# Side-chain recognition between a minibinder and a colicin immunity domain

The target is a colicin immunity domain-containing protein from Streptomycetaceae.

Target sequence: MDTRIEPFLIIASAMLQRRIKAPEFETVFLALFRGPAGEIRGDAGDAVSRLFSAVDSYCADPELRDDHDLDEQSLRLEVARFIERVKEIYGL

Starting binder sequence: MSRKKRRKRKKRERRRALLIFLRVFIQEKKEEFKERAKESGSFDEDTIDEFFEEAEEKAKALIKKKGGNFDFSELISIVINLILSL

All structures and binding outcomes here are computed predictions, not experimental measurements.

## 1. p.Phe21Leu/p.Gln27Leu

The first variant makes the changes p.Phe21Leu/p.Gln27Leu in the starting binder, and predicted binding drops sharply. Both positions lie in the binder's first helix, where Phe21 rests against target Pro7, Ile10 and Val28, and Gln27 lies against target Arg19. The variant cannot be placed reliably on the target. Leucine may be too small to replace the aromatic ring on this nonpolar patch, although the effects of the two changes cannot be separated. The starting design remains the current lead.

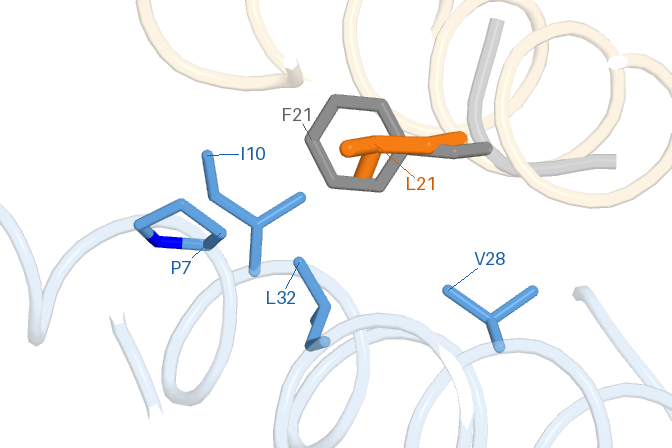
The p.Phe21Leu change is shown with the old side chain in gray, the new one in orange, and target Pro7, Ile10, Val28 and Leu32 in blue. Here and below, any dashes link polar atoms that lie close in one sampled model; the text goes by what most predictions agree on, which may be fewer bonds.

## 2. p.Glu28Thr/p.Ile76Phe

Under p.Glu28Thr/p.Ile76Phe, computed affinity falls steeply. Binder Thr28, like the glutamate before it, only grazes target Ile10 and Arg19. In the binder's third helix, Phe76 keeps the isoleucine's contact with target Pro7 and also reaches Glu6.

Elsewhere, binder Phe21 gains target Ile11, binder Val24 gains target Ile10, and binder Lys29 forms a salt bridge with target Glu6, while binder Ile20 loses target Thr27. The larger ring may shift how the helices sit, so that added contacts do not amount to a better fit. Neither change is kept.

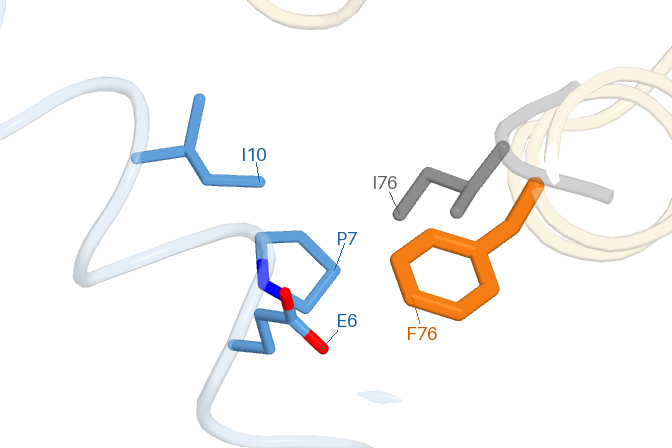
The p.Ile76Phe change is shown beside target Glu6, Pro7 and Ile10.

## 3. p.Phe72Pro

The modeled complex suggests that p.Phe72Pro greatly loosens binding relative to the current lead. Phe72, at the start of the binder's third helix, covers target Val28, Ala31 and Leu32; with proline there, no dependable binding arrangement emerges. Proline removes a broad hydrophobic face and constrains the backbone, and either effect could contribute. Phe72 stays.

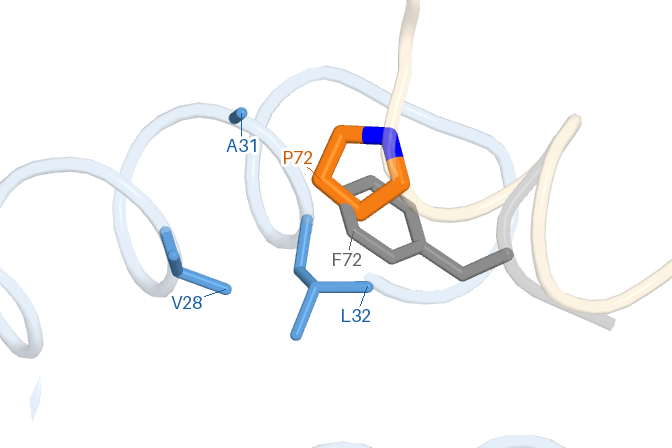
The p.Phe72Pro change is shown beside target Val28, Ala31 and Leu32.

## 4. p.Glu28Leu/p.Phe72His

With p.Glu28Leu/p.Phe72His, the predicted complex seems more loosely bound. Binder Leu28 settles against target Arg19, which the glutamate hardly reaches. Binder His72 keeps target Leu32 and meets Pro7, but gives up Val28 and Ala31. Binder Glu31 gains a salt bridge to target Arg19 and binder Ile76 reaches target Ile10, while binder Ala17 loses target Val28.

A smaller, more polar ring plausibly suits this hydrophobic surface less well, though the leucine may share responsibility. The current lead is unchanged.

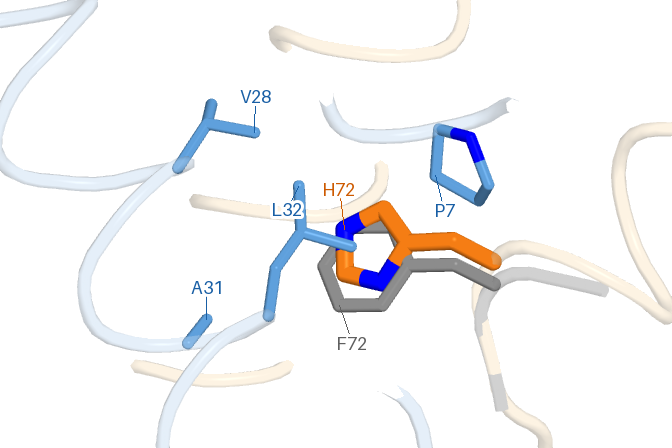
The p.Phe72His change is shown beside target Pro7, Val28, Ala31 and Leu32.

## 5. p.Ala17Tyr/p.Phe21Tyr

This variant carries p.Ala17Tyr/p.Phe21Tyr, and modeled binding drops heavily. Binder Ala17 sits against target Thr27 and Val28, whereas the much larger tyrosine meets Val28 and Ala31. One helical turn along, binder Tyr21 retains target Pro7 and Val28 but exchanges Ile10 for Ile11. Binder Val24 and Glu28 pick up target Ile10, and binder Ile20 loses target Thr27. The pattern suggests that extra bulk displaces the first helix. Both changes are discarded.

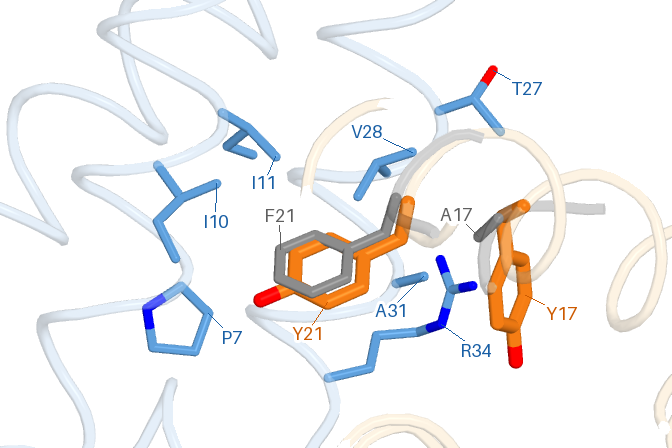
The p.Ala17Tyr/p.Phe21Tyr changes are shown with target Pro7, Ile10, Ile11, Thr27, Val28 and Ala31.

## 6. p.Ala17Val

Under p.Ala17Val alone, predicted affinity goes down sharply. Valine keeps the alanine's contact with target Val28 but loses Thr27. Binder Ile20 also parts from target Thr27, while binder Val24 gains target Ile10. The helices probably approach too closely here to accept a branched side chain, and valine's lower helix propensity may add to the cost. Ala17 is retained.

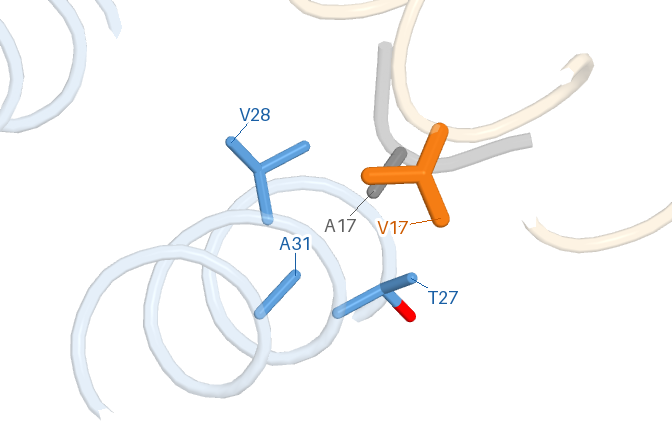
The p.Ala17Val change is shown beside target Thr27, Val28 and Ala31.

## 7. p.Phe21Tyr

The modeled complex suggests that p.Phe21Tyr by itself loosens binding compared with the current lead. The ring again keeps target Pro7 and Val28 and trades Ile10 for Ile11, while binder Val24 takes up target Ile10. The added hydroxyl is likely a poor match for these nonpolar surroundings. The loss is smaller than in variant 5, implying that binder Tyr17 adds to the penalty there. Phe21 stays.

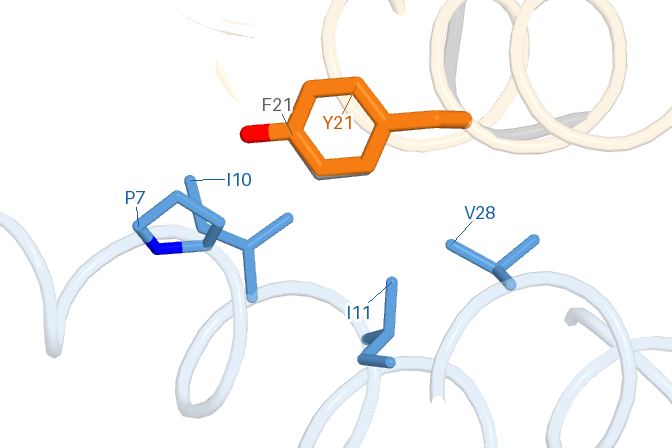
The p.Phe21Tyr change is shown beside target Pro7, Ile10, Ile11 and Val28.

## 8. p.Lys11Arg

With p.Lys11Arg, the computed complex seems about as tightly bound as before. Neither side chain makes lasting contact with the target from this early part of the binder's first helix. Exchanging one positive residue for another away from the interface appears to matter little, and the current lead keeps Lys11.

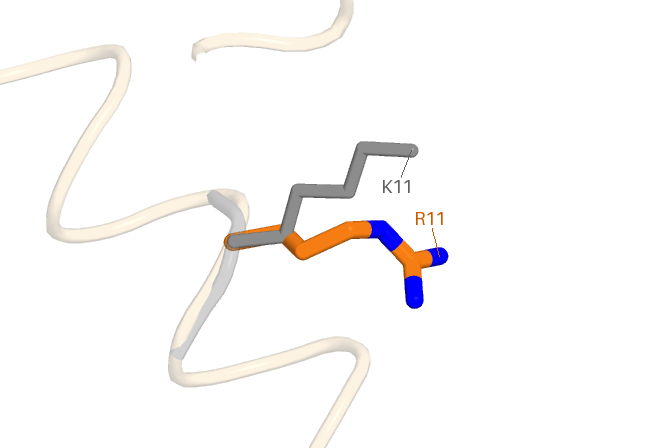
The p.Lys11Arg change is shown with no target residue near enough to draw.

## 9. p.Phe21Leu/p.Arg23Phe

The changes p.Phe21Leu/p.Arg23Phe are made together, and predicted binding falls steeply. They remove both the ring facing target Pro7, Ile10 and Val28 and the charge that pairs binder Arg23 with target Glu24. The variant's position on the target is uncertain. Its resemblance to variant 1 casts suspicion on binder Leu21, but neither variant isolates that change. The current lead stands.

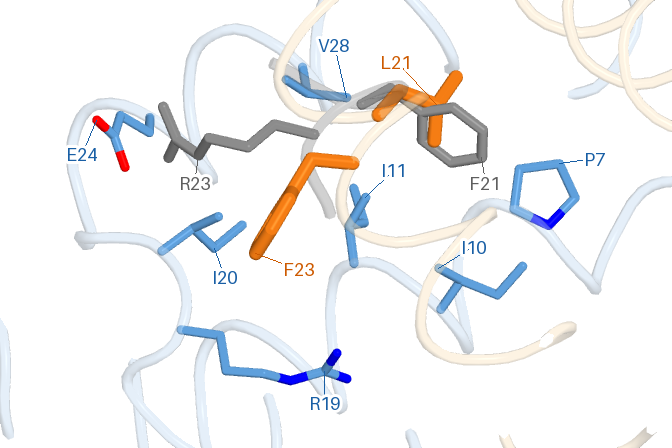
The p.Phe21Leu/p.Arg23Phe changes are shown with target Pro7, Ile10, Arg19, Glu24 and Val28.

## 10. p.Ser73Asn

Under p.Ser73Asn, predicted affinity goes up. Ser73, in the binder's third helix, has no persistent partner on the target. Asparagine hydrogen-bonds to the backbone of target Thr3 and lies against Pro7. Nearby, binder Ile76 gains target Ile10, while binder Phe72 loses target Val28.

The longer amide side chain apparently spans a gap that serine cannot, adding a polar anchor beside the hydrophobic patch. This variant becomes the current lead.

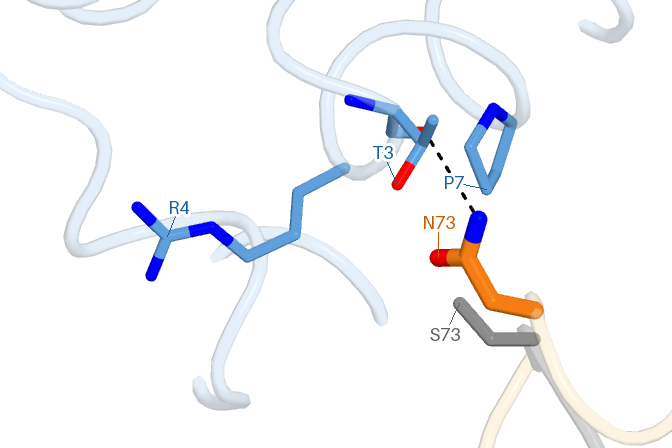
The p.Ser73Asn change is shown beside target Thr3, Arg4 and Pro7.

## 11. p.Val24Met/p.Ile76Ser

Modeling suggests that p.Val24Met/p.Ile76Ser greatly loosens binding. In the current lead, binder Val24 fits against target Ile11 and Ala14, and binder Ile76 against target Glu6, Pro7 and Ile10. The variant yields no trustworthy complex in which to read new contacts. Methionine may crowd its site, serine may leave nonpolar surface uncovered, or both. Neither change is carried forward.

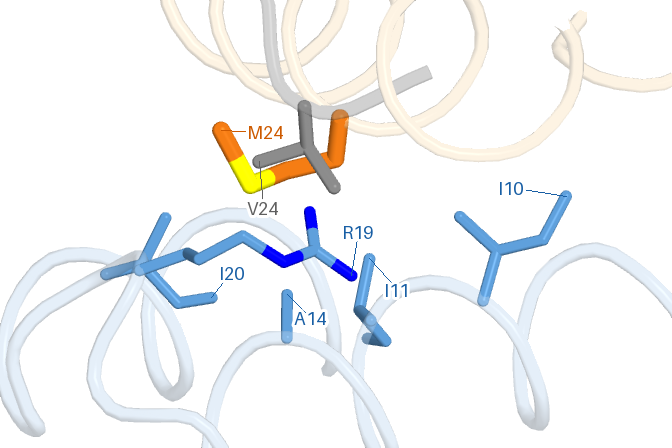
The p.Val24Met change is shown beside target Ile10, Ile11, Ala14, Arg19 and Ile20.

## 12. p.Arg23Glu

With p.Arg23Glu, the modeled complex seems more loosely bound. The salt bridge from binder Arg23 to target Glu24 disappears, and the new glutamate finds no stable partner. Because the change is made alone, it supports a role for positive charge here, though loss of attraction cannot be distinguished from repulsion between the two acids. Arg23 is kept.

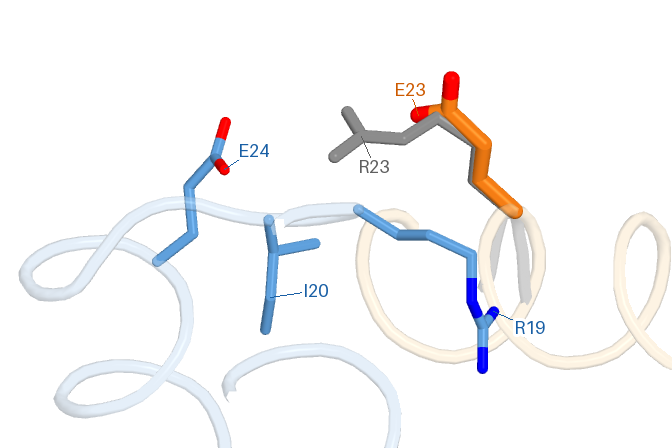
The p.Arg23Glu change is shown beside target Arg19, Ile20 and Glu24.

## 13. p.Gln27Ser

This variant introduces p.Gln27Ser, and computed binding holds roughly steady. The short serine loses the contact that binder Gln27 makes with target Arg19, while binder Glu28 forms a salt bridge to that arginine. The new pairing may compensate, or the glutamine may contribute little in the first place. The current lead retains Gln27.

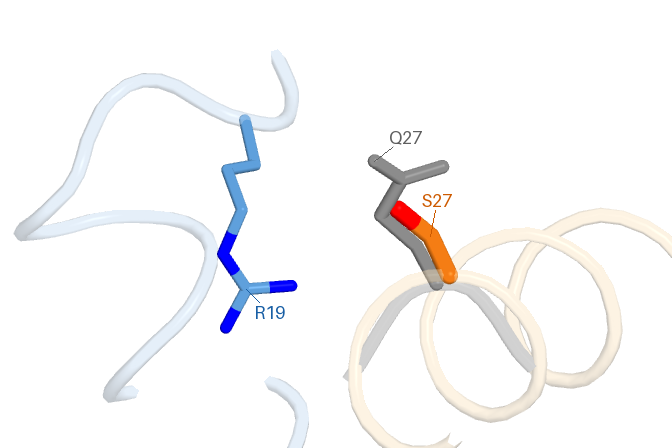
The p.Gln27Ser change is shown beside target Arg19.

## 14. p.Ile20Asn

Under p.Ile20Asn, expected affinity drops sharply. Binder Ile20 lies on the contact face of the first helix, against target Glu24, Thr27 and Val28. With asparagine, the binder has no well-defined placement. The two side chains are broadly similar in size, so the likely cause is a polar amide where hydrophobic packing is needed. The change is rejected.

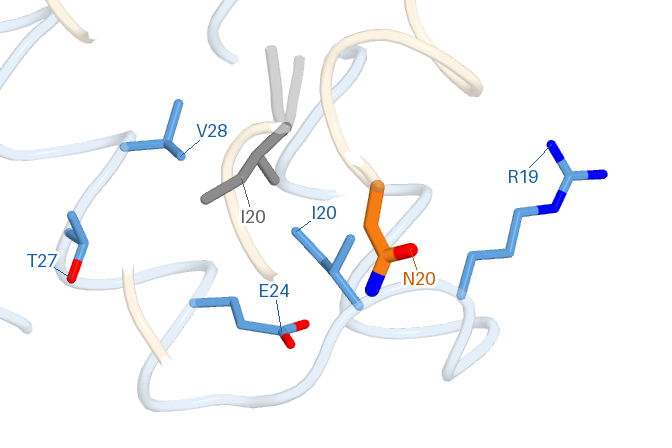
The binder's p.Ile20Asn change is shown beside target Arg19, Ile20, Glu24, Thr27 and Val28.

## 15. p.Glu28Met/p.Asp71Glu

The modeled complex suggests that p.Glu28Met/p.Asp71Glu tightens binding relative to the current lead. Binder Glu28 only brushes target Ile10, whereas methionine lies against both Ile10 and Arg19 of the target. Binder position 71, in a loop, has only marginal contact with target Pro36 before and after. Binder Val24 loses target Ile11.

A flexible, nonpolar methionine can cover an isoleucine and the aliphatic stem of an arginine, which makes it the likelier contributor, although it is not tested alone. Both changes join Asn73 in the current lead.

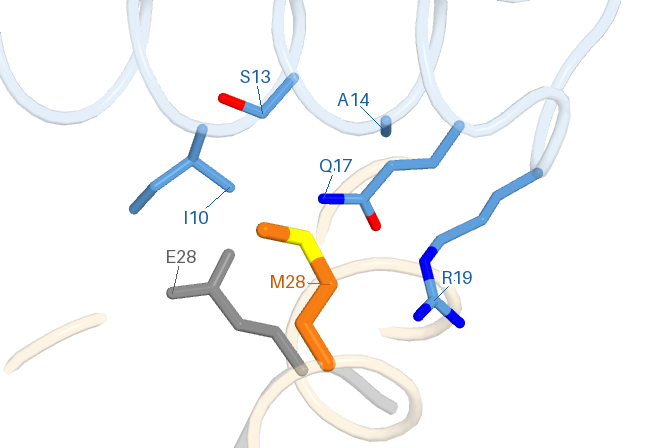
The p.Glu28Met change is shown beside target Ile10, Ser13, Ala14, Gln17 and Arg19.

## 16. p.Arg16Lys

With p.Arg16Lys, the predicted complex seems about as tightly bound. Arg16, in the binder's first helix, skims target Thr27, and lysine makes fuller contact with it. Charge is conserved, and the closer approach brings no evident benefit. The current lead keeps Arg16.

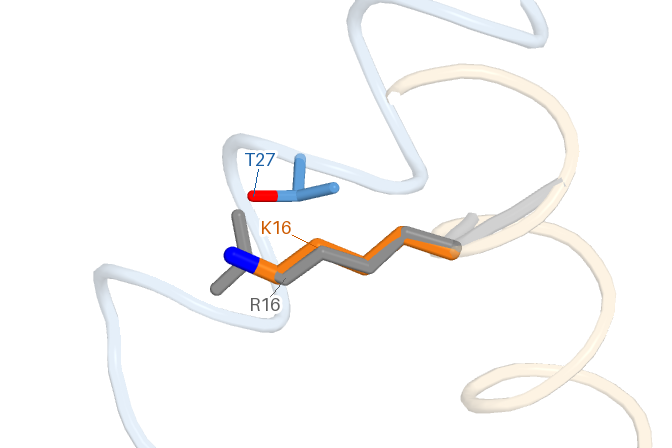
The p.Arg16Lys change is shown beside target Thr27.

## 17. p.Glu13Lys/p.Phe72Leu

This variant combines p.Glu13Lys/p.Phe72Leu, and predicted binding drops steeply. Binder position 13, in the first helix, has no sustained target contact with either charge. Binder Phe72 touches target Pro7, Ala31 and Leu32 in the current lead, and leucine no longer reaches Ala31. Loss of the broad nonpolar ring would fit the results with proline and histidine, but an indirect effect of the charge reversal cannot be excluded. Neither change is kept.

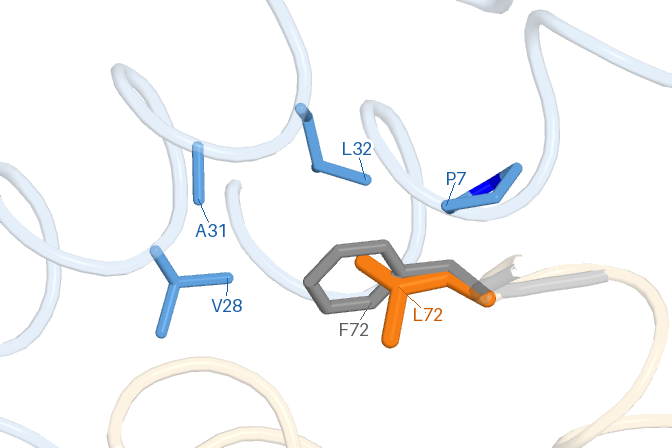
The p.Phe72Leu change is shown beside target Pro7, Val28, Ala31 and Leu32.

## What the target asks of a binder

The best design by predicted binding is variant 15, which differs from the start by p.Glu28Met/p.Asp71Glu/p.Ser73Asn and has a confidently modeled interface.

Final binder sequence: MSRKKRRKRKKRERRRALLIFLRVFIQMKKEEFKERAKESGSFDEDTIDEFFEEAEEKAKALIKKKGGNFEFNELISIVINLILSL

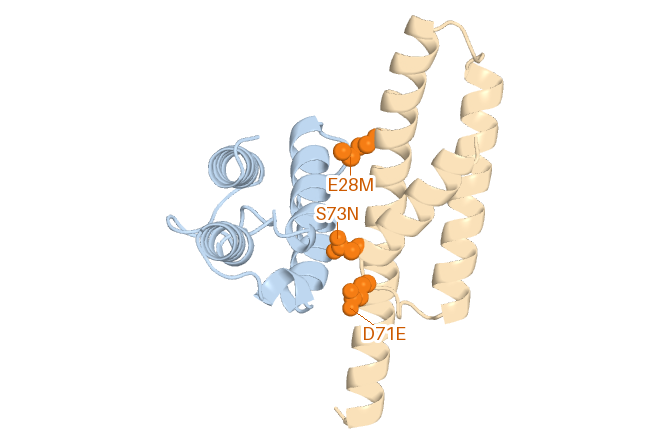
The final complex is shown with the target in pale blue, the binder in pale orange, and the side chains from p.Glu28Met/p.Asp71Glu/p.Ser73Asn as orange spheres.

The predictions favor a closely fitted hydrophobic face formed by the binder's first and third helices. Single changes support a small Ala17 against target Thr27 and Val28, a nonpolar Ile20 beside it, Phe21 over target Pro7, Ile10 and Val28, and Phe72 over target Pro7, Ala31 and Leu32. Binder Val24, Phe25 and Ile76 complete this face, although Val24 and Ile76 are changed only in pairs and Phe25 is never varied.

Around this core, the predictions favor a positive Arg23 opposite target Glu24, an Asn73 amide that reaches the backbone of target Thr3, and probably a flexible, nonpolar Met28 across target Ile10 and Arg19. Binder Glu31 also forms a salt bridge with that arginine. Binder positions 11, 16 and 27 tolerate the substitutions tried.

They disfavor added bulk at binder position 17, added polarity at 20 or 21, negative charge at 23 and proline at 72. With less certainty, because the changes come in pairs, they also disfavor leucine at 21 or 72, histidine at 72, methionine at 24, and phenylalanine or serine at 76. Overall, the predicted gains come from preserving the core side chains and extending contact at the rim.